# Shaping a nanobody against a ribonuclease P protein

An arginine near the end of the target's last helix offers a binder both a positive charge and a long side chain to pack against. The target is the protein component of ribonuclease P from the Parcubacteria group. Every structure here is computed, and each change in binding is a prediction about the interface, never a measurement.

Target sequence: MLAKKYRLPVHKIFKIRGRTSGNNYFSVKITGNTLGFNRFGAVIGAKVSKKAVVRNKLRRLIFNTVRQNYKNMESPSGLDVLIIMKPAAVNLSEQEIKNLIIGALQRYVQ

Starting nanobody: QVQLVESGGGLVQPRGSLRLSCAASGFTSSPGFYSWYRQAPGKEREMVSTIYLRGDRPNYSDSVKGRFTISRDNAKNTVYLHMNSLKPEDTAVYYCNAETFSGFPWGQGTQVTVSS

Modelled complex:
């Protein structure tokens, strides 16, 4: 599980303004911070699943994928990164979701 | 039109080697990942390996780890699977797929047969 230090606080999730990137499966919003390390948030909308337990499972999958596959947590120019799952992703397997997140980290998050 | 074309399959003796290629065309940018899957007769298609955009730390299934190596050439939109120490259990049709903006297109597959 991604350490709490590297997770976006809930109050920051709704305030992220920045460049938006992604595909039909995920949006990624990125803005600078002044912390010297990167932080990640994950949003799973009700349109992906109406069940909170399912949304929480998907959120944990995203955070574990970031923890296992993104090595640049400490960075002089820190980034706040929000990953937003879109409804088209609902039919993807866990492995397909992991592959998409890893690809997005490498494409959009330096 | 996005297309993936696998090649390099064939008949090989046990402990032999093969190199599979997958040429991708019709993409507007390099895929975020390529994956190899295989399907043996009477079995479900299973993931073999995935390589991501930068090519570092590819993922391998336990059954091929240490024997197979995946690589990609982003300039040519091509992914390779170098298969060493082949076993009869590796006999399957091998498919590549790739991430696009709107889906995961598949190739037609290439047959690999390892003689018993």

Residues are numbered sequentially along each chain, without antibody numbering. The arginine is target R107, on a helix that also presents N99, L100 and Q106. Beside it lies a stretch of strand and loop running from target G22 to F26. Each step edits the template, meaning the best nanobody so far. Residues belong to the nanobody unless described as the target's.

## Step 1: P31->F + F33->Y

In CDR1, P31 grazes target R107, while F33 packs against target N99 and L100. The modelled interaction gets weaker, and the variant has no reliable placement. Replacing proline adds bulk and may loosen the loop, but that effect cannot be separated from the new hydroxyl at position 33.

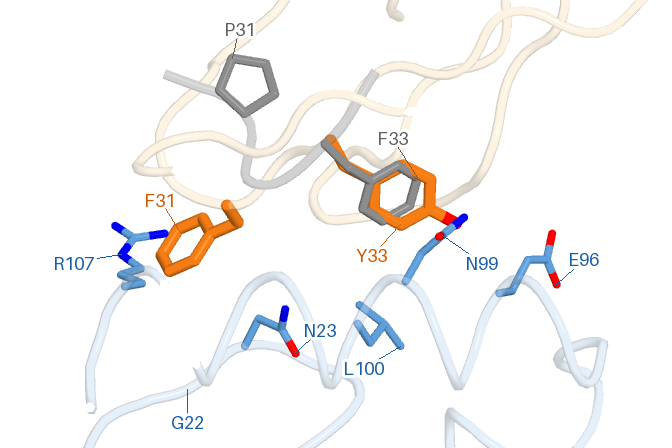
P31->F + F33->Y near target N99, L100 and R107, with old side chains gray, new ones orange and target residues blue. Here and below, any dashes link polar atoms that lie close in one sampled model; the discussion ignores those that don't recur across predictions.

## Step 2: Y52->T + R54->L + G55->L

In CDR2, Y52 hydrogen-bonds to target N99 and lies against target N99 and I102. R54 rests on target Q106 and bonds to it through the backbone, while G55 has no steady partner. The result is a large predicted loss, with no trustworthy pose. Threonine probably lacks tyrosine's reach, and leucine may strain a turn that suited glycine.

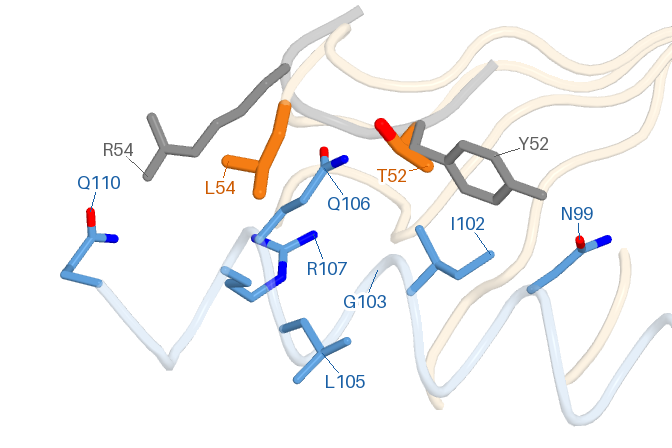
Y52->T and R54->L, overlaid on the template's pose, near target N99, I102 and Q106.

## Step 3: G32->E + Y52->S + D56->Y

G32 in CDR1 skims target G103 and R107. Y52 covers target N99 and I102, and D56 in CDR2 hydrogen-bonds to target Q106. This combination ranks far worse and cannot be placed with confidence. Glutamate could in principle pair with the arginine, but any benefit may be outweighed by crowding or the missing tyrosine ring.

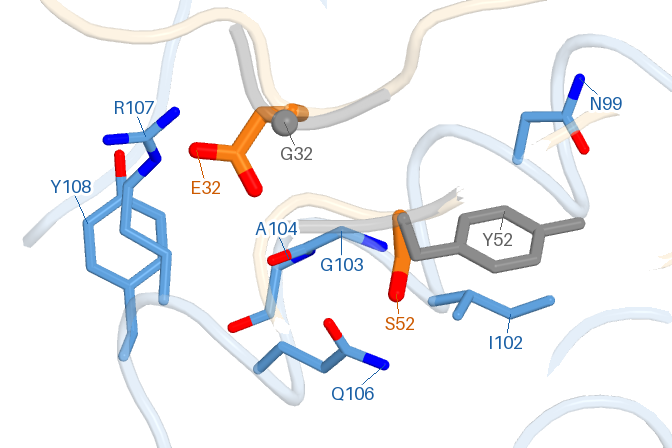
G32->E and Y52->S, superimposed on the template's pose, beside target N99, G103 and R107.

## Step 4: E99->Y + G103->F + F104->K

In CDR3, E99 forms a salt bridge with target R107, hydrogen-bonds to target N23 and touches target L100. The backbone of G103 bonds to target Y25, and F104 sits against target Y25, L92 and L100. The edits are computed to be strongly unfavorable, leaving the pose uncertain. One plausible cost is putting a charged lysine on a hydrophobic patch.

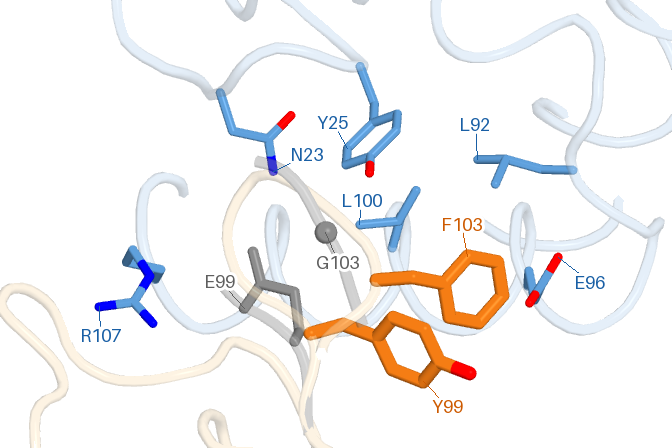
E99->Y and G103->F, laid onto the template's pose, near target N23, Y25 and R107.

## Step 5: R57->D + T100->V + F101->L

R57 in CDR2 leans on target K71, and T100 in CDR3 has no persistent contact. F101 packs against target N23 and N24 and shares a main-chain hydrogen bond with the latter. The variant ranks worse, and no dependable pose emerges. The contacts offer no clear explanation.

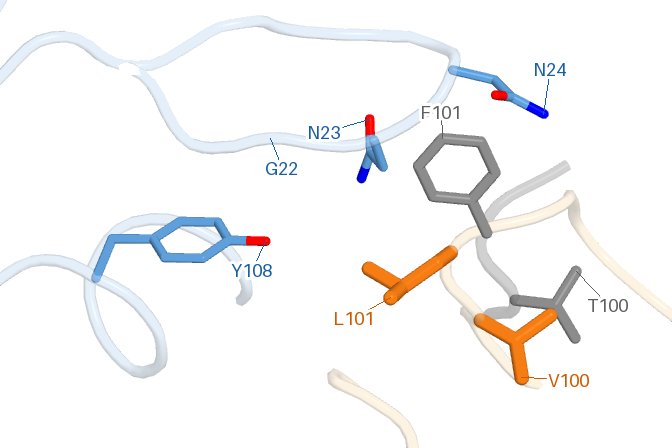
T100->V and F101->L beside target G22, N23 and N24.

## Step 6: G32->R + L53->F

G32 lies just within reach of target G103 and R107. L53 in CDR2 packs on target Q106 and R107, with a backbone bond to the glutamine. The modelled interaction gets much weaker, and its geometry is unresolved. Both replacements are larger and may crowd the helix, and the new arginine could also repel the target's.

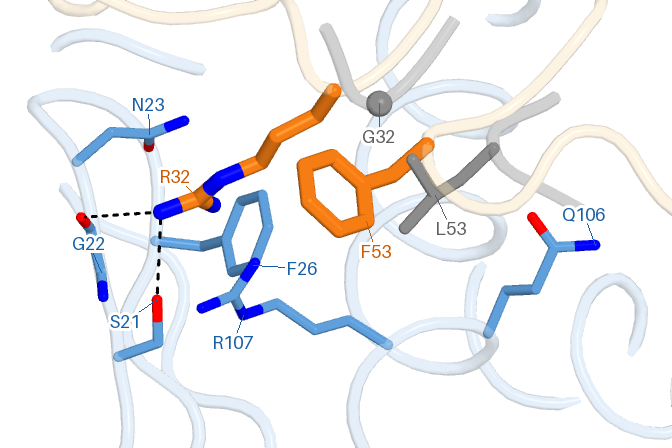
G32->R + L53->F with target N23, F26, Q106 and R107.

## Step 7: F33->L + F101->L + S102->G

F33 covers target N99 and L100, F101 covers target N23 and N24, and the backbone of S102 in CDR3 bonds to target Y25. Together the edits are predicted to be very damaging, with no convincing placement. Leucine may fit the helix less well than a flat ring at position 33, though the CDR3 edits could also contribute.

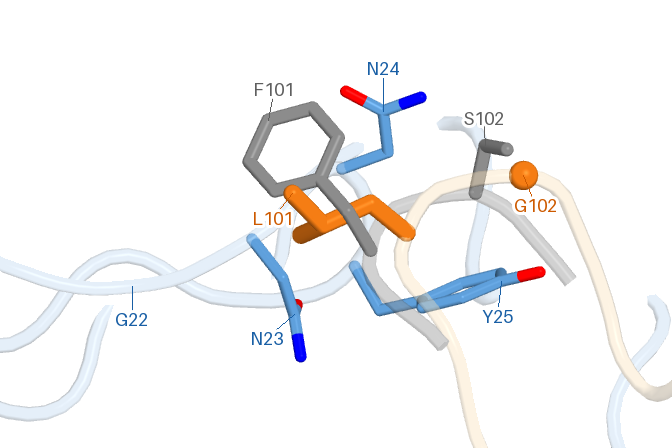
F101->L and S102->G, overlaid on the template's pose, along target N23, N24 and Y25.

## Step 8: Y52->G + G103->A

Y52 engages target N99 and I102, while G103 makes a backbone bond to target Y25. A large predicted loss follows, and the pose is in doubt. Glycine removes all side-chain packing at position 52, and alanine may restrict the bend of CDR3.

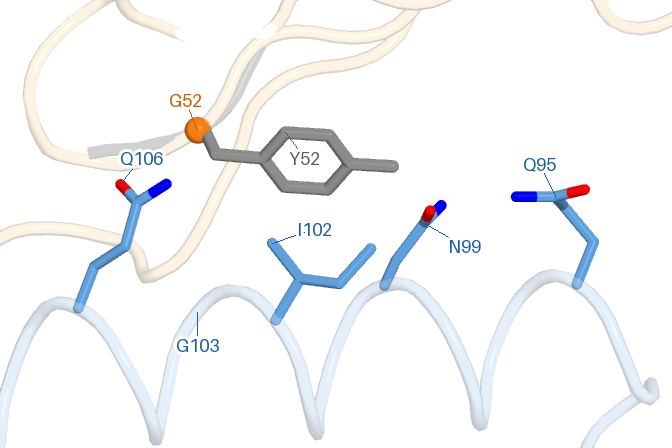
Y52->G, superimposed on the template's pose, facing target N99 and I102.

## Step 9: F101->G + F104->L

F101 lies along target N23 and N24, and F104 occupies the patch formed by target Y25, L92 and L100. The modelled interaction gets stronger, and this variant becomes the template.

G101 only brushes its old partners. L104 keeps the hydrophobic patch, reaches target E96 and makes a backbone bond to target Y25. Elsewhere, S35 gains a hydrogen bond to target N99, T50 packs on that same residue, and M47 meets target Q95. L53 stops packing on target Q106, and D56 loses its bond there. A slimmer, more flexible CDR3 may let the nanobody settle differently, but neither edit can take the credit alone.

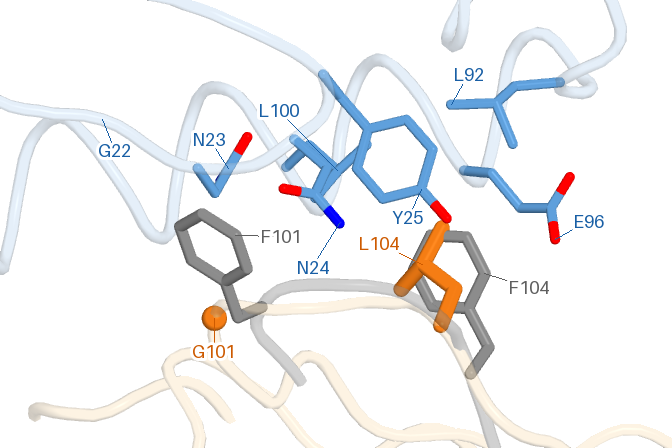
F101->G + F104->L among target N23, N24, Y25, L92, E96 and L100.

## Step 10: S29->T + L104->V

S29 in CDR1 lightly touches target R107, and L104 packs among target Y25, L92, E96 and L100. The pair ranks far worse and yields no reliable pose. Valine is hydrophobic but may be too short for the patch, although the threonine could share the blame.

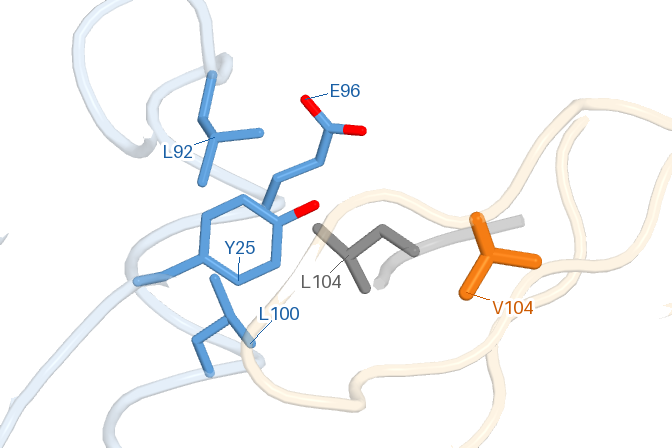
L104->V, laid onto the template's pose, near target Y25, L92 and L100.

## Step 11: S29->T + F33->Y + L104->N

S29 is at the fringe of target R107, F33 rests on target N99 and L100, and L104 fills the patch by target Y25. The change is computed to be highly unfavorable, with uncertain placement. Asparagine is close to leucine in size, but its polar amide probably suits this nonpolar surface poorly. As S29->T recurs, position 104 is again not isolated.

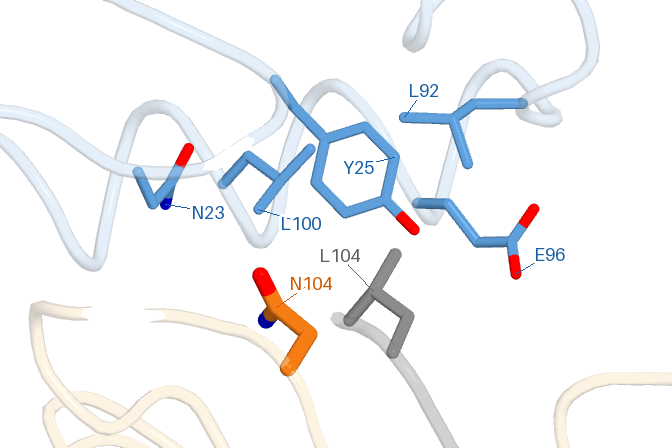
L104->N beside target Y25, L92, E96 and L100.

## Step 12: G32->L + S35->E + L53->R

G32 skims target G103 and R107, and S35 in CDR1 hydrogen-bonds to target N99. L53 packs on target R107 and keeps its backbone bond to target Q106. The edits are predicted to be severely damaging, and no clear pose is found. Two small residues grow beside the helix, and a positive charge arrives next to the target's arginine, any of which could disturb the fit.

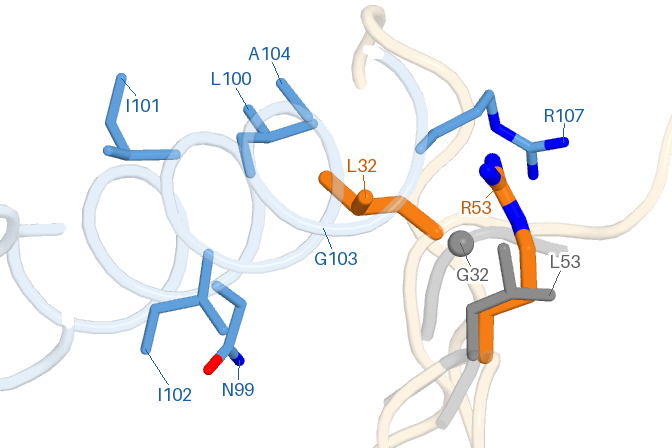
G32->L and L53->R, overlaid on the template's pose, near target G103, A104 and R107.

## Step 13: F33->V + Y52->S

F33 packs against target N99 and L100, while Y52 bonds to target N99 and now spans target N99, I102 and Q106. The modelled interaction gets far weaker, with no credible placement. Losing both rings probably strips away much of the surface that cradles the helix.

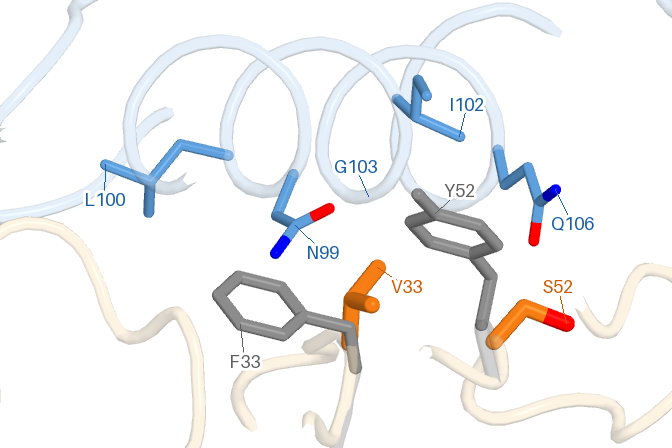
F33->V + Y52->S, superimposed on the template's pose, facing target N99, L100 and I102.

## Step 14: F33->Y + R54->I + E99->L

F33 contacts target N99 and L100, and R54 packs on and bonds to target Q106. In this template, E99 only packs against target L100. The outcome is a large predicted loss and an unresolved pose. Branched side chains may fit poorly at positions 54 or 99, but the contacts do not settle the cause.

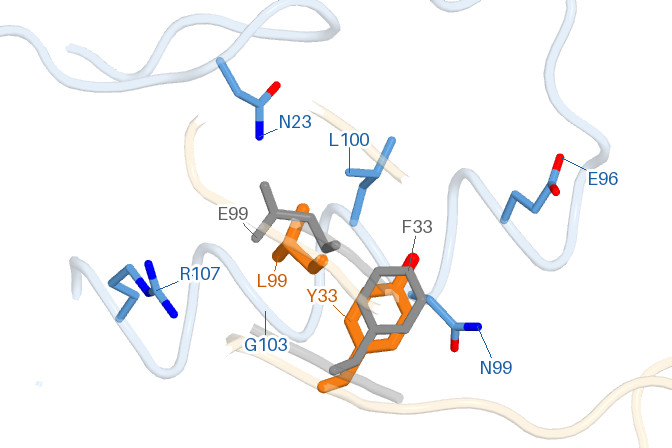
F33->Y and E99->L near target N99, L100, G103 and R107.

## Step 15: F33->Y + R57->Q + E99->M

F33 sits on target N99 and L100, R57 now touches and hydrogen-bonds to target N72, and E99 rests against target L100. The combination is predicted to be highly advantageous and becomes the template.

Y33 keeps the old ring's partners, and Q57 has no steady contact. M99 packs against target F26, L100 and G103. S29 gains a hydrogen bond to target R107, framework Y37 gains one to target E96, and L53 packs on target Q106 again. The bonds from S35 to target N99 and from the S102 backbone to target N24 disappear.

Flexible, unbranched methionine plausibly fills the space between the target's strand and helix better than glutamate, leucine or tyrosine, though no variant isolates it. F33->Y is evidently compatible with a good fit, which casts suspicion on its companion edits in steps 1, 11 and 14.

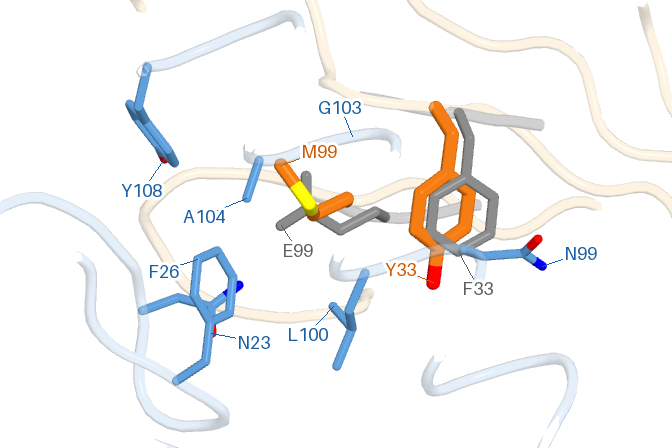
F33->Y and E99->M among target F26, N99, L100 and G103.

## Step 16: S30->P + Y52->F + S102->N

The backbone of S30 in CDR1 bonds to target R107, Y52 bonds to target N99 and packs there and on target I102, and S102 grazes target N23 and N24. The variant ranks much worse and lacks a dependable pose. Phenylalanine keeps the ring but cannot offer a hydroxyl, and proline may distort the backbone facing the arginine.

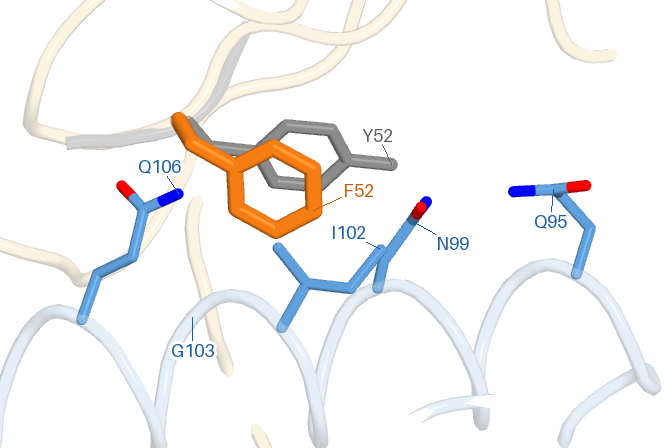
Y52->F, laid onto the template's pose, beside target N99 and I102.

## Step 17: G32->D + R54->I

G32 makes slight contact with target G103 and R107, while R54 packs on target Q106 and bonds to it through the backbone. The pair is computed to be strongly unfavorable.

D32 nevertheless packs on both of glycine's neighbors and forms a salt bridge with target R107, and I54 preserves the contacts with target Q106. M99 also reaches target N23 and Y25, and the S102 backbone regains its bond to target N24. However, three of the previous gains vanish: S29 to target R107, Y37 to target E96, and L53 to target Q106. The aspartate may shift the nanobody enough to cost more than the salt bridge returns, though the isoleucine could also be responsible.

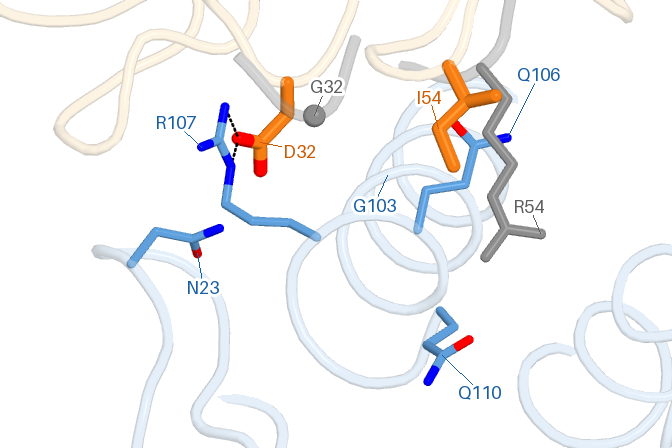
G32->D + R54->I near target G103, Q106 and R107.

## The resulting design

The best design comes from step 15 and carries F33->Y + R57->Q + E99->M + F101->G + F104->L. It ranks far better than the start, and its interface is predicted with confidence.

Final nanobody: QVQLVESGGGLVQPRGSLRLSCAASGFTSSPGYYSWYRQAPGKEREMVSTIYLRGDQPNYSDSVKGRFTISRDNAKNTVYLHMNSLKPEDTAVYYCNAMTGSGLPWGQGTQVTVSS

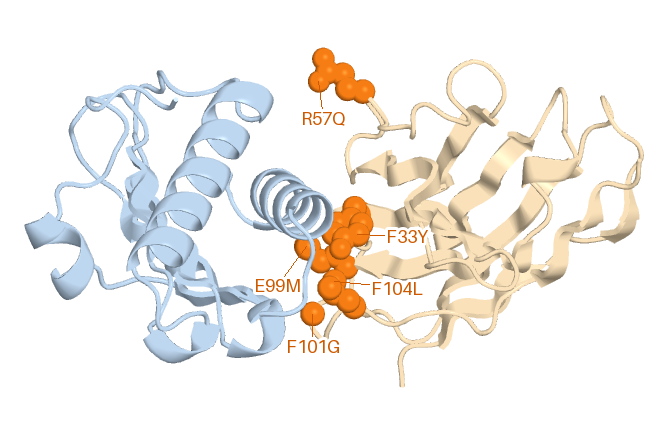
The whole final complex, with the target pale blue, the nanobody pale orange and side chains that differ from the start as orange spheres.

## What this target wants

The predictions favor a binder that cradles the helix with aromatic rings: Y33 against target N99 and L100, and Y52 against target N99 and I102. Y52 and T50 also supply hydrogen bonds to target N99. Further along, S29 and the S30 backbone bond to target R107, while L53 and R54 provide packing and backbone bonds at target Q106. Framework Y37 bonds to target E96.

In CDR3, the favored pattern is a flexible hydrophobic side chain at position 99, reaching target F26, L100 and G103, and leucine at 104, against target Y25, L92 and L100. Between them, the T100 backbone bonds to target N23, and glycine serves at 101.

The predictions disfavor variants that add a side chain at G32 or G103, replace Y52, remove the ring at 33, or put a short or polar residue at 104. Because these edits always came with others, each warning is an inference. Even beside target R107, the modelled interaction appears to depend more on close fit and hydrogen bonding than on adding an opposite charge.